User: How can a nanobody grip a mostly helical surface where nonpolar side chains lie among charged ones? The target is an ATP-cone domain-containing protein from Candidatus Woesebacteria.

Target sequence: MGILRVKKKDGSEEDFDKGKITAGVIKSGASEEEAEKVVQEVEIWANTVEGGVVSTDEIAAKVVESLLGVNLKASTSFEEYRKTKTSESN

Starting nanobody: QVQLQESGGGLVQAGGSLRLSCAASGNVDSIYVMGWYRQAPGKEREFVAAIARSGITRYADSVKGRFTISRDNAKNTVYLQMNSLKPEDTAVYYCASLGGLYWGQGTQVTVSS

The two are predicted to dock like this:
């Protein structure tokens, strides 16, 4: 099992942090149980990626996709929050 | 900016079929999930179906088994195949991005008994 890295939009890398994903999913209205399922699915996918580096956009897509299967409202809110956060950084 | 354009609506007899299309243009790379909502006169808008770029789908219980959502990523187009139509399916159908940021103008589907 290798060390999983995340490539951010500015080109920097950081360690994969399940806690950040969990926090974002719960903020979107998912239960703790649903968030754990989402994080588990994202982590499993990320560990299949050759080279051990995933982008923040890829993670977001997997979170939204996983939420779509378990909690439509949370999936909707996660996407809405992500867009709002990007606009606020303007 | 993303533009969504629906087509394929119309009048059909109960038991019939229609296929709706939604073409997306503009900054489409930012959209991960697209779907369909519908609104009948005097009723609240309701979720119908959604599809992720990966092909994962979700359906409202009222349409499951009768409607199929699909997408052509090369054309940035989402389709809703509606089979076994009932008068209760009569509504304006809206294409939308998940998160509610982008909406089409709607296409009328009328199912006569």

Expert: It has to cover the nonpolar groups while leaving each charge with water or a partner. All structures and outcomes here are computational predictions, untested by experiment.

Numbering runs sequentially along each chain, without an antibody scheme. In the binder's CDR1 loop, Ser30 makes a backbone hydrogen bond to target Lys83, Tyr32 rests on target Ala60, Ala61 and Arg82, and Val33 meets target Leu68. In CDR2, Ser54 and Ile56 engage target Glu65, while Arg58 lies across target Leu68 and Leu72. Framework Phe47 also covers target Leu72, and Leu98 in CDR3 sits against target Ser75 and Thr76.

User: What does G99K, in CDR3, do in the first round?

Expert: It ranks far lower than the start. Binder Gly99 only grazes target Thr76 and Glu80, and with lysine there the model cannot place the nanobody reliably. The nearby glutamate might seem to invite a positive charge, but glycine's small size or backbone freedom may matter more.

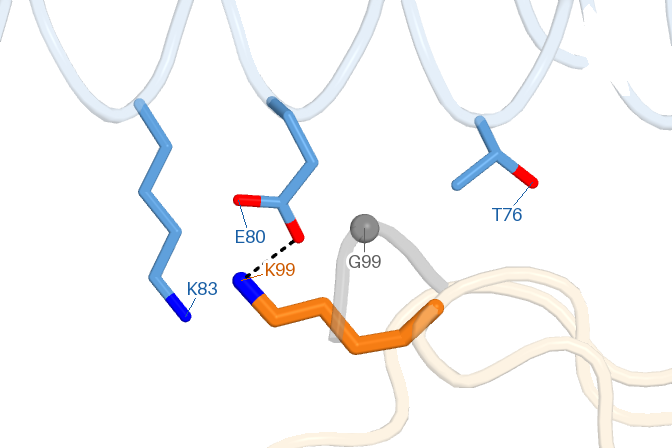
G99K near target Thr76, Glu80 and Lys83, with the old side chain gray, the new one orange and target residues blue. Throughout, dashed lines are the polar contacts of just the one model drawn; the text goes by what most predictions agree on, which may be fewer bonds.

User: What about A52V/R58V/G99Q?

Expert: The calculation strongly disfavors it, and no dependable complex emerges. In the starting binder, Ala52 lightly touches target Leu68, and Arg58 hydrogen-bonds to that leucine's backbone, which a valine side chain cannot do. Binder Gly99 is replaced too, so the blame cannot be divided.

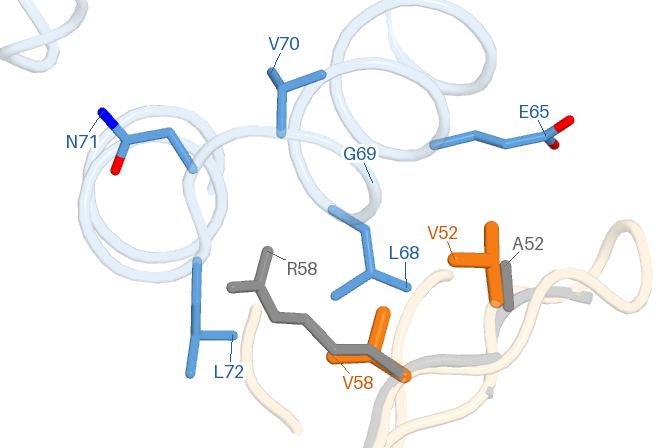
R58V and A52V laid onto the earlier design's pose, near target Glu65, Leu68 and Leu72.

User: How does S54G/I56Y/L98H fare?

Expert: It is predicted to be neutral, so the start remains the current lead. Binder Gly54 gives up serine's hydrogen bond to target Glu65, while Tyr56 extends its predecessor's contact to target Leu68 and Gly69. Binder His98 keeps leucine's packing against target Ser75 and Thr76 and adds hydrogen bonds to them. Binder Tyr32 also picks up target Asp57 and Val64. These additions bring no net gain, perhaps because burying polar groups has a cost.

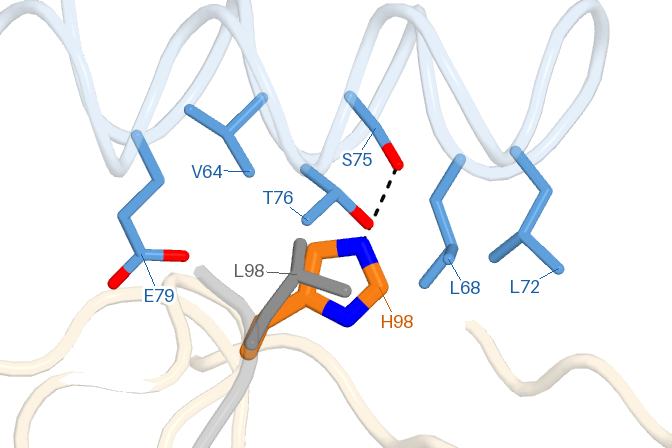
L98H among target Leu72, Ser75, Thr76 and Glu79.

User: And G99W?

Expert: This replacement is predicted to be highly deleterious. Glycine's faint contact with target Thr76 and Glu80 gives way to an uncertain placement of the whole binder. Since an aromatic ring fares as poorly as lysine, charge alone is unlikely to be the problem.

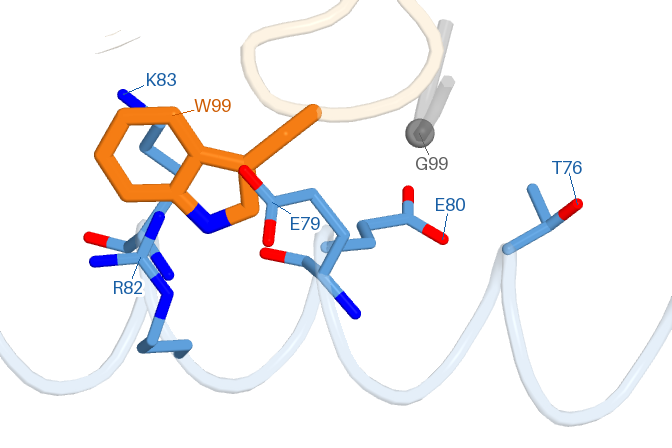
G99W laid onto the earlier design's pose, beside target Thr76, Glu79 and Glu80.

User: What happens with R58P, in CDR2?

Expert: It ranks lower. Proline still touches target Leu68, but loses arginine's hydrogen bond to that residue's backbone and its contact with target Leu72. Binder Tyr32 also parts from target Arg82. Arginine probably suits this spot because it combines a long nonpolar stem with a hydrogen-donating tip.

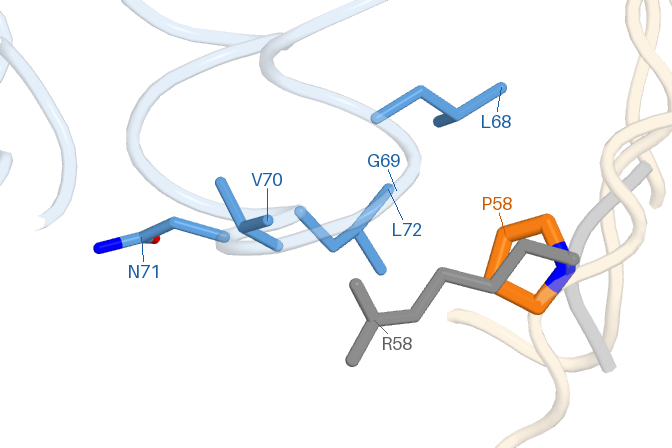
R58P beside target Leu68, Gly69 and Leu72.

User: What does Y32L do in CDR1?

Expert: It is favored by the calculation and becomes the current lead. Where tyrosine covers target Ala60, Ala61 and Arg82, leucine settles against target Ala61 and Val64. Binder Ser54 also gains a backbone hydrogen bond to target Glu65. A side chain without tyrosine's bulk and projecting hydroxyl may fit this patch of helix more easily.

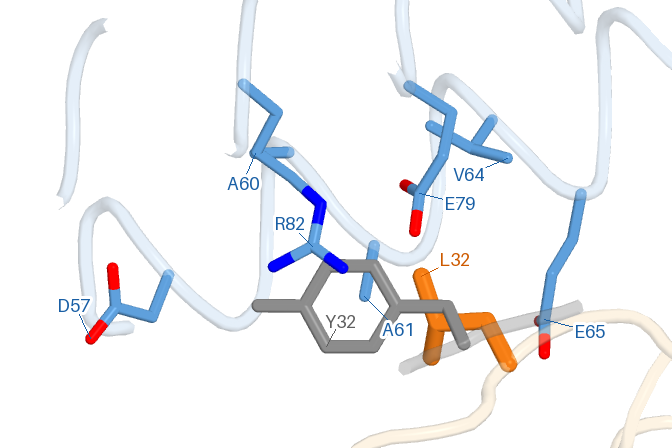
Y32L facing target Ala60, Ala61, Val64 and Arg82.

User: On that design, how does L32F/I56R/L101E do?

Expert: It ranks higher, and all three replacements carry forward. Binder Phe32 returns to target Ala60, Ala61 and Arg82. Binder Arg56 keeps isoleucine's contact with target Glu65, hydrogen-bonds to its backbone and forms a salt bridge with target Glu41. In CDR3, where Leu101 has no consistent partner, Glu101 pairs with target Lys83. Binder Ser54 loses its new backbone bond. Complementary charges are a plausible source of the gain, though no replacement is isolated here.

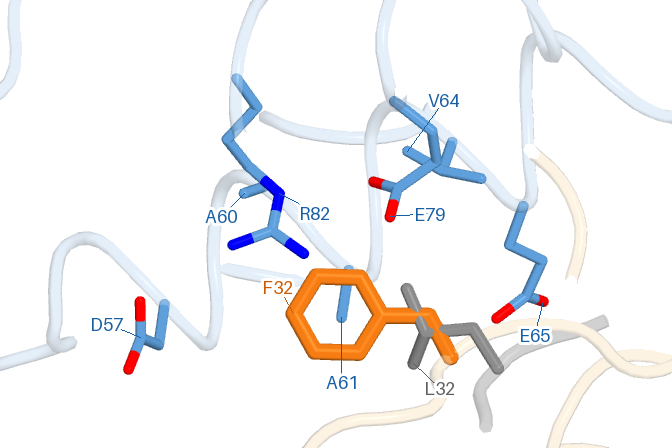
L32F with target Ala60, Ala61, Val64 and Arg82.

User: What is the outcome for G99A?

Expert: The calculation disfavors it. Binder Gly99 skims target Thr76, Glu79 and Glu80, whereas alanine presses against Glu79, and binder Phe32 gains target Val64. The added contacts do not explain the decline. With even a methyl group unwelcome, the loop may need glycine's close approach or unusual backbone angles.

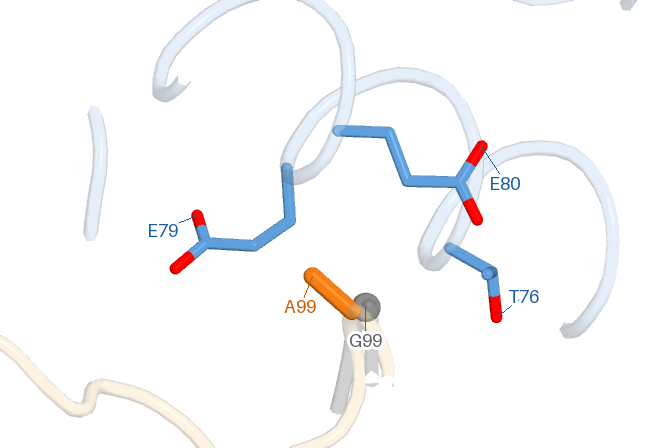
G99A next to target Thr76, Glu79 and Glu80.

User: And V33L, in CDR1?

Expert: It ranks below the current lead. Leucine keeps valine's contact with target Leu68 and adds Val64, while binder Phe32 gains target Val64 and Glu79. However, binder Arg56 loses its bond to the target Glu65 backbone, and binder Leu98 leaves target Ser75. The larger side chain may nudge the neighboring loops out of position.

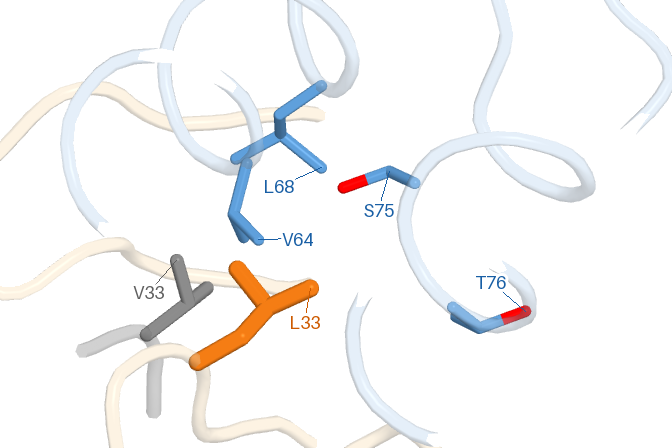
V33L among target Val64, Leu68, Ser75 and Thr76.

User: How does the round with V33N/R58Y/G99R turn out?

Expert: It is strongly disfavored, with no trustworthy arrangement of the two proteins. The binder trades Val33, a nonpolar neighbor of target Leu68, for a polar amide, and loses the arginine that bonds to that leucine's backbone. Replacing binder Gly99 might be damaging enough by itself, but the effects cannot be separated.

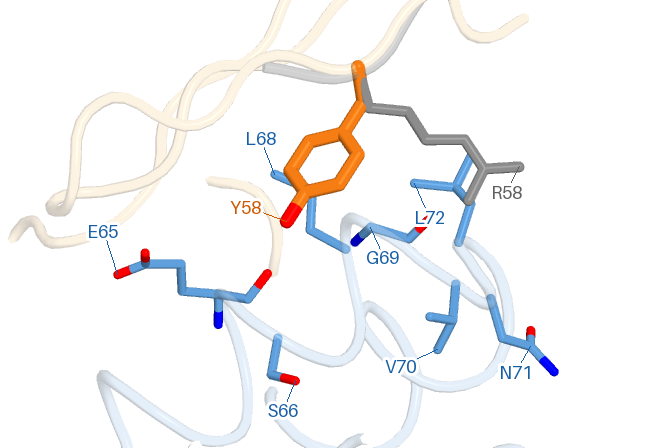
R58Y laid onto the earlier design's pose, near target Leu68, Gly69 and Leu72.

User: What about S54E/L98K?

Expert: The pair ranks far lower, and the modelled complex is too uncertain to read. Binder Ser54 hydrogen-bonds to target Glu65 in the current lead, so a glutamate there could meet repulsion. Lysine puts a charge where binder Leu98 nestles against target Ser75 and Thr76, possibly with little access to water. Either or both could be responsible.

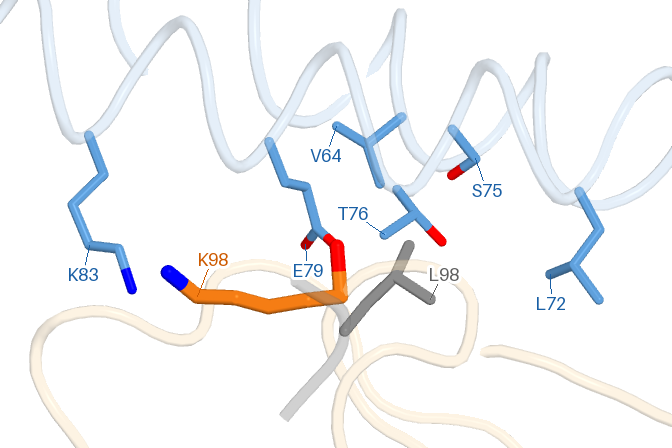
L98K near target Ser75, Thr76 and Glu79.

User: What comes of I51L/S54G, both in CDR2?

Expert: This pair is predicted to be beneficial and gives the new current lead. Binder position 51 has no persistent target contact before or after. Binder Gly54 loses serine's hydrogen bond and only brushes target Glu65, but the backbones of binder Gly55 and Arg56 now bond to that glutamate. Arg56 gives up its bond to the target backbone there, and binder Phe32 gains target Val64. Glycine may let the loop turn its amides toward the carboxylate, although I51L may contribute, and S54G also appears in the earlier neutral combination.

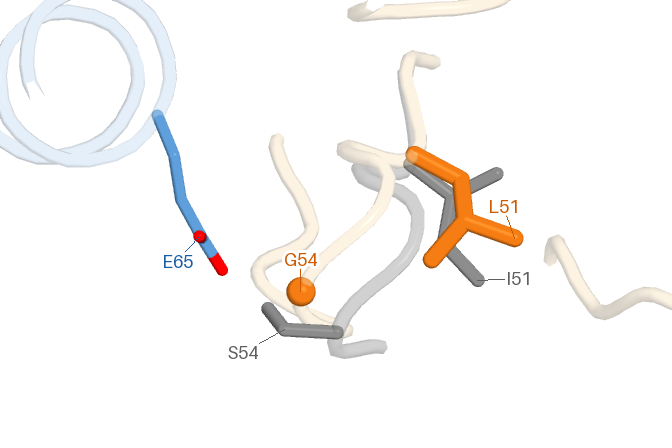
S54G and I51L with target Glu65.

User: How does G54E/L98N compare?

Expert: It is predicted to be very deleterious, leaving no reliable binding geometry. Glutamate again brings a like charge near target Glu65. Asparagine is more polar than binder Leu98, which now lies against target Ser75, Thr76 and Glu79. These binder positions again change together, so repulsion and lost packing remain competing inferences.

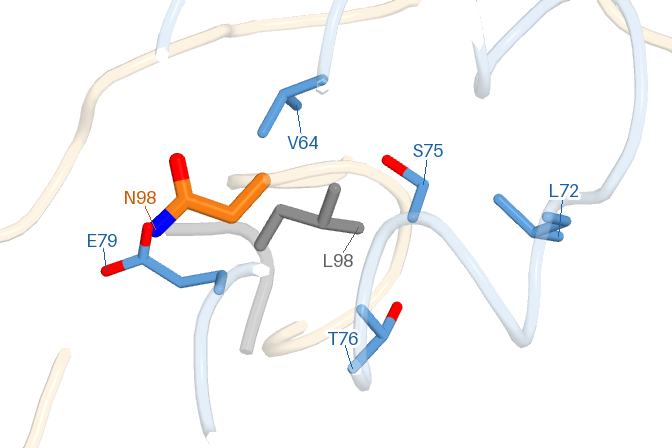
L98N beside target Ser75, Thr76 and Glu79.

User: And L98T/G100V/E101P, all in CDR3?

Expert: That variant ranks far below the current lead. The shorter Thr98 hardly reaches target Thr76 and Glu79, and Pro101 loses the salt bridge to target Lys83. Binder position 100 has no lasting contact either way. Elsewhere, binder Phe32 trades target Asp57 for Glu79, and binder Arg56 bonds to the backbone of target Ser66. The loss of CDR3 contacts probably outweighs these adjustments, and valine and proline may also constrain the loop.

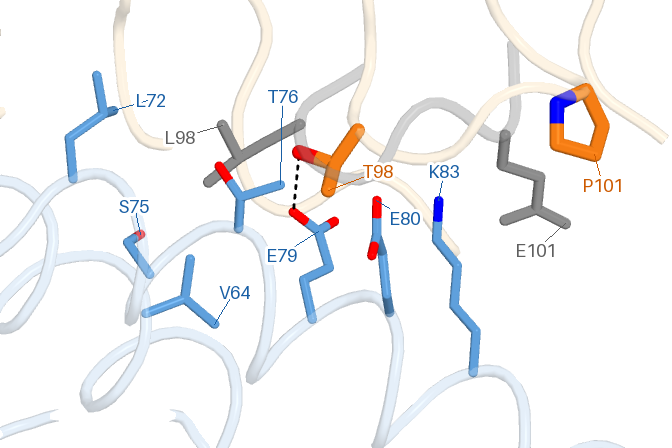
L98T and E101P with target Ser75, Thr76, Glu79 and Lys83.

User: What does S30Q do in CDR1?

Expert: The ranking is essentially unchanged, so serine stays. In the current lead, binder Ser30 only grazes target Arg82, and glutamine makes similarly faint contact with target Arg82 and Lys83. Both side chains probably remain largely in water.

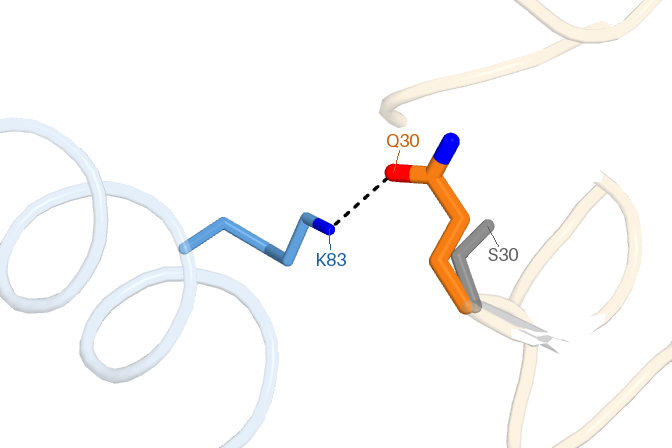
S30Q near target Lys83.

User: And F32N?

Expert: It is predicted to be neutral and is not kept. Binder Phe32 spreads over target Asp57, Ala60, Ala61, Val64 and Arg82. Asparagine retains Ala61 and Val64 and adds a hydrogen bond to target Glu79, which may offset its smaller footprint.

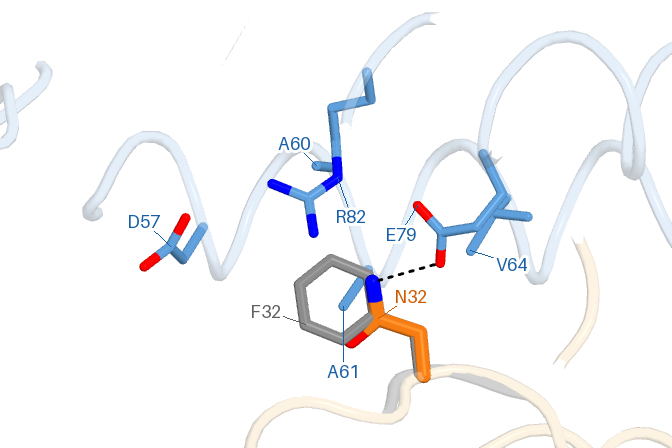
F32N facing target Ala61, Val64, Glu79 and Arg82.

User: Which design ranks highest overall?

Expert: It is the one from the I51L/S54G round, which differs from the start by Y32F/I51L/S54G/I56R/L101E. It ranks far above the start, and its interface is predicted with confidence.

Final nanobody: QVQLQESGGGLVQAGGSLRLSCAASGNVDSIFVMGWYRQAPGKEREFVAALARGGRTRYADSVKGRFTISRDNAKNTVYLQMNSLKPEDTAVYYCASLGGEYWGQGTQVTVSS

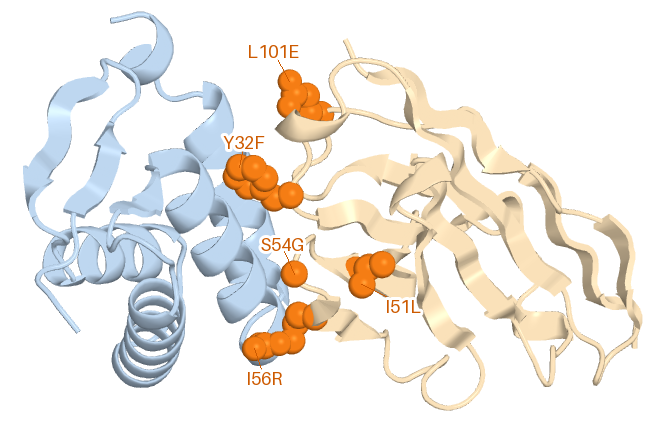
The whole final complex, with the target pale blue, the binder pale orange and side chains that differ from the start as orange spheres.

User: What does this target want from a binder?

Expert: The predictions favor a nonpolar center with matched charges around it. Binder Val33, Ala50 and Phe47 cover target Val64, Leu68 and Leu72 respectively, and binder Arg58 adds packing and a hydrogen bond to the target backbone. Binder position 32 covers target Ala61 and Val64 but need not be aromatic: leucine outranks tyrosine, and asparagine matches phenylalanine. Leucine suits binder position 98, against target Ser75 and Thr76, with histidine tolerated in one combination.

The favored polar arrangement pairs binder Arg56 with target Glu41 and binder Glu101 with target Lys83, while the CDR2 backbone next to Gly54 meets target Glu65. These features arrive in combined replacements, so their separate worth is uncertain.

The calculations argue against adding a side chain at binder Gly99, enlarging Val33 to leucine or replacing Arg58 with proline. They also disfavor glutamate at binder position 54 combined with lysine or asparagine at 98, and a CDR3 that gives up both its leucine packing and its salt bridge.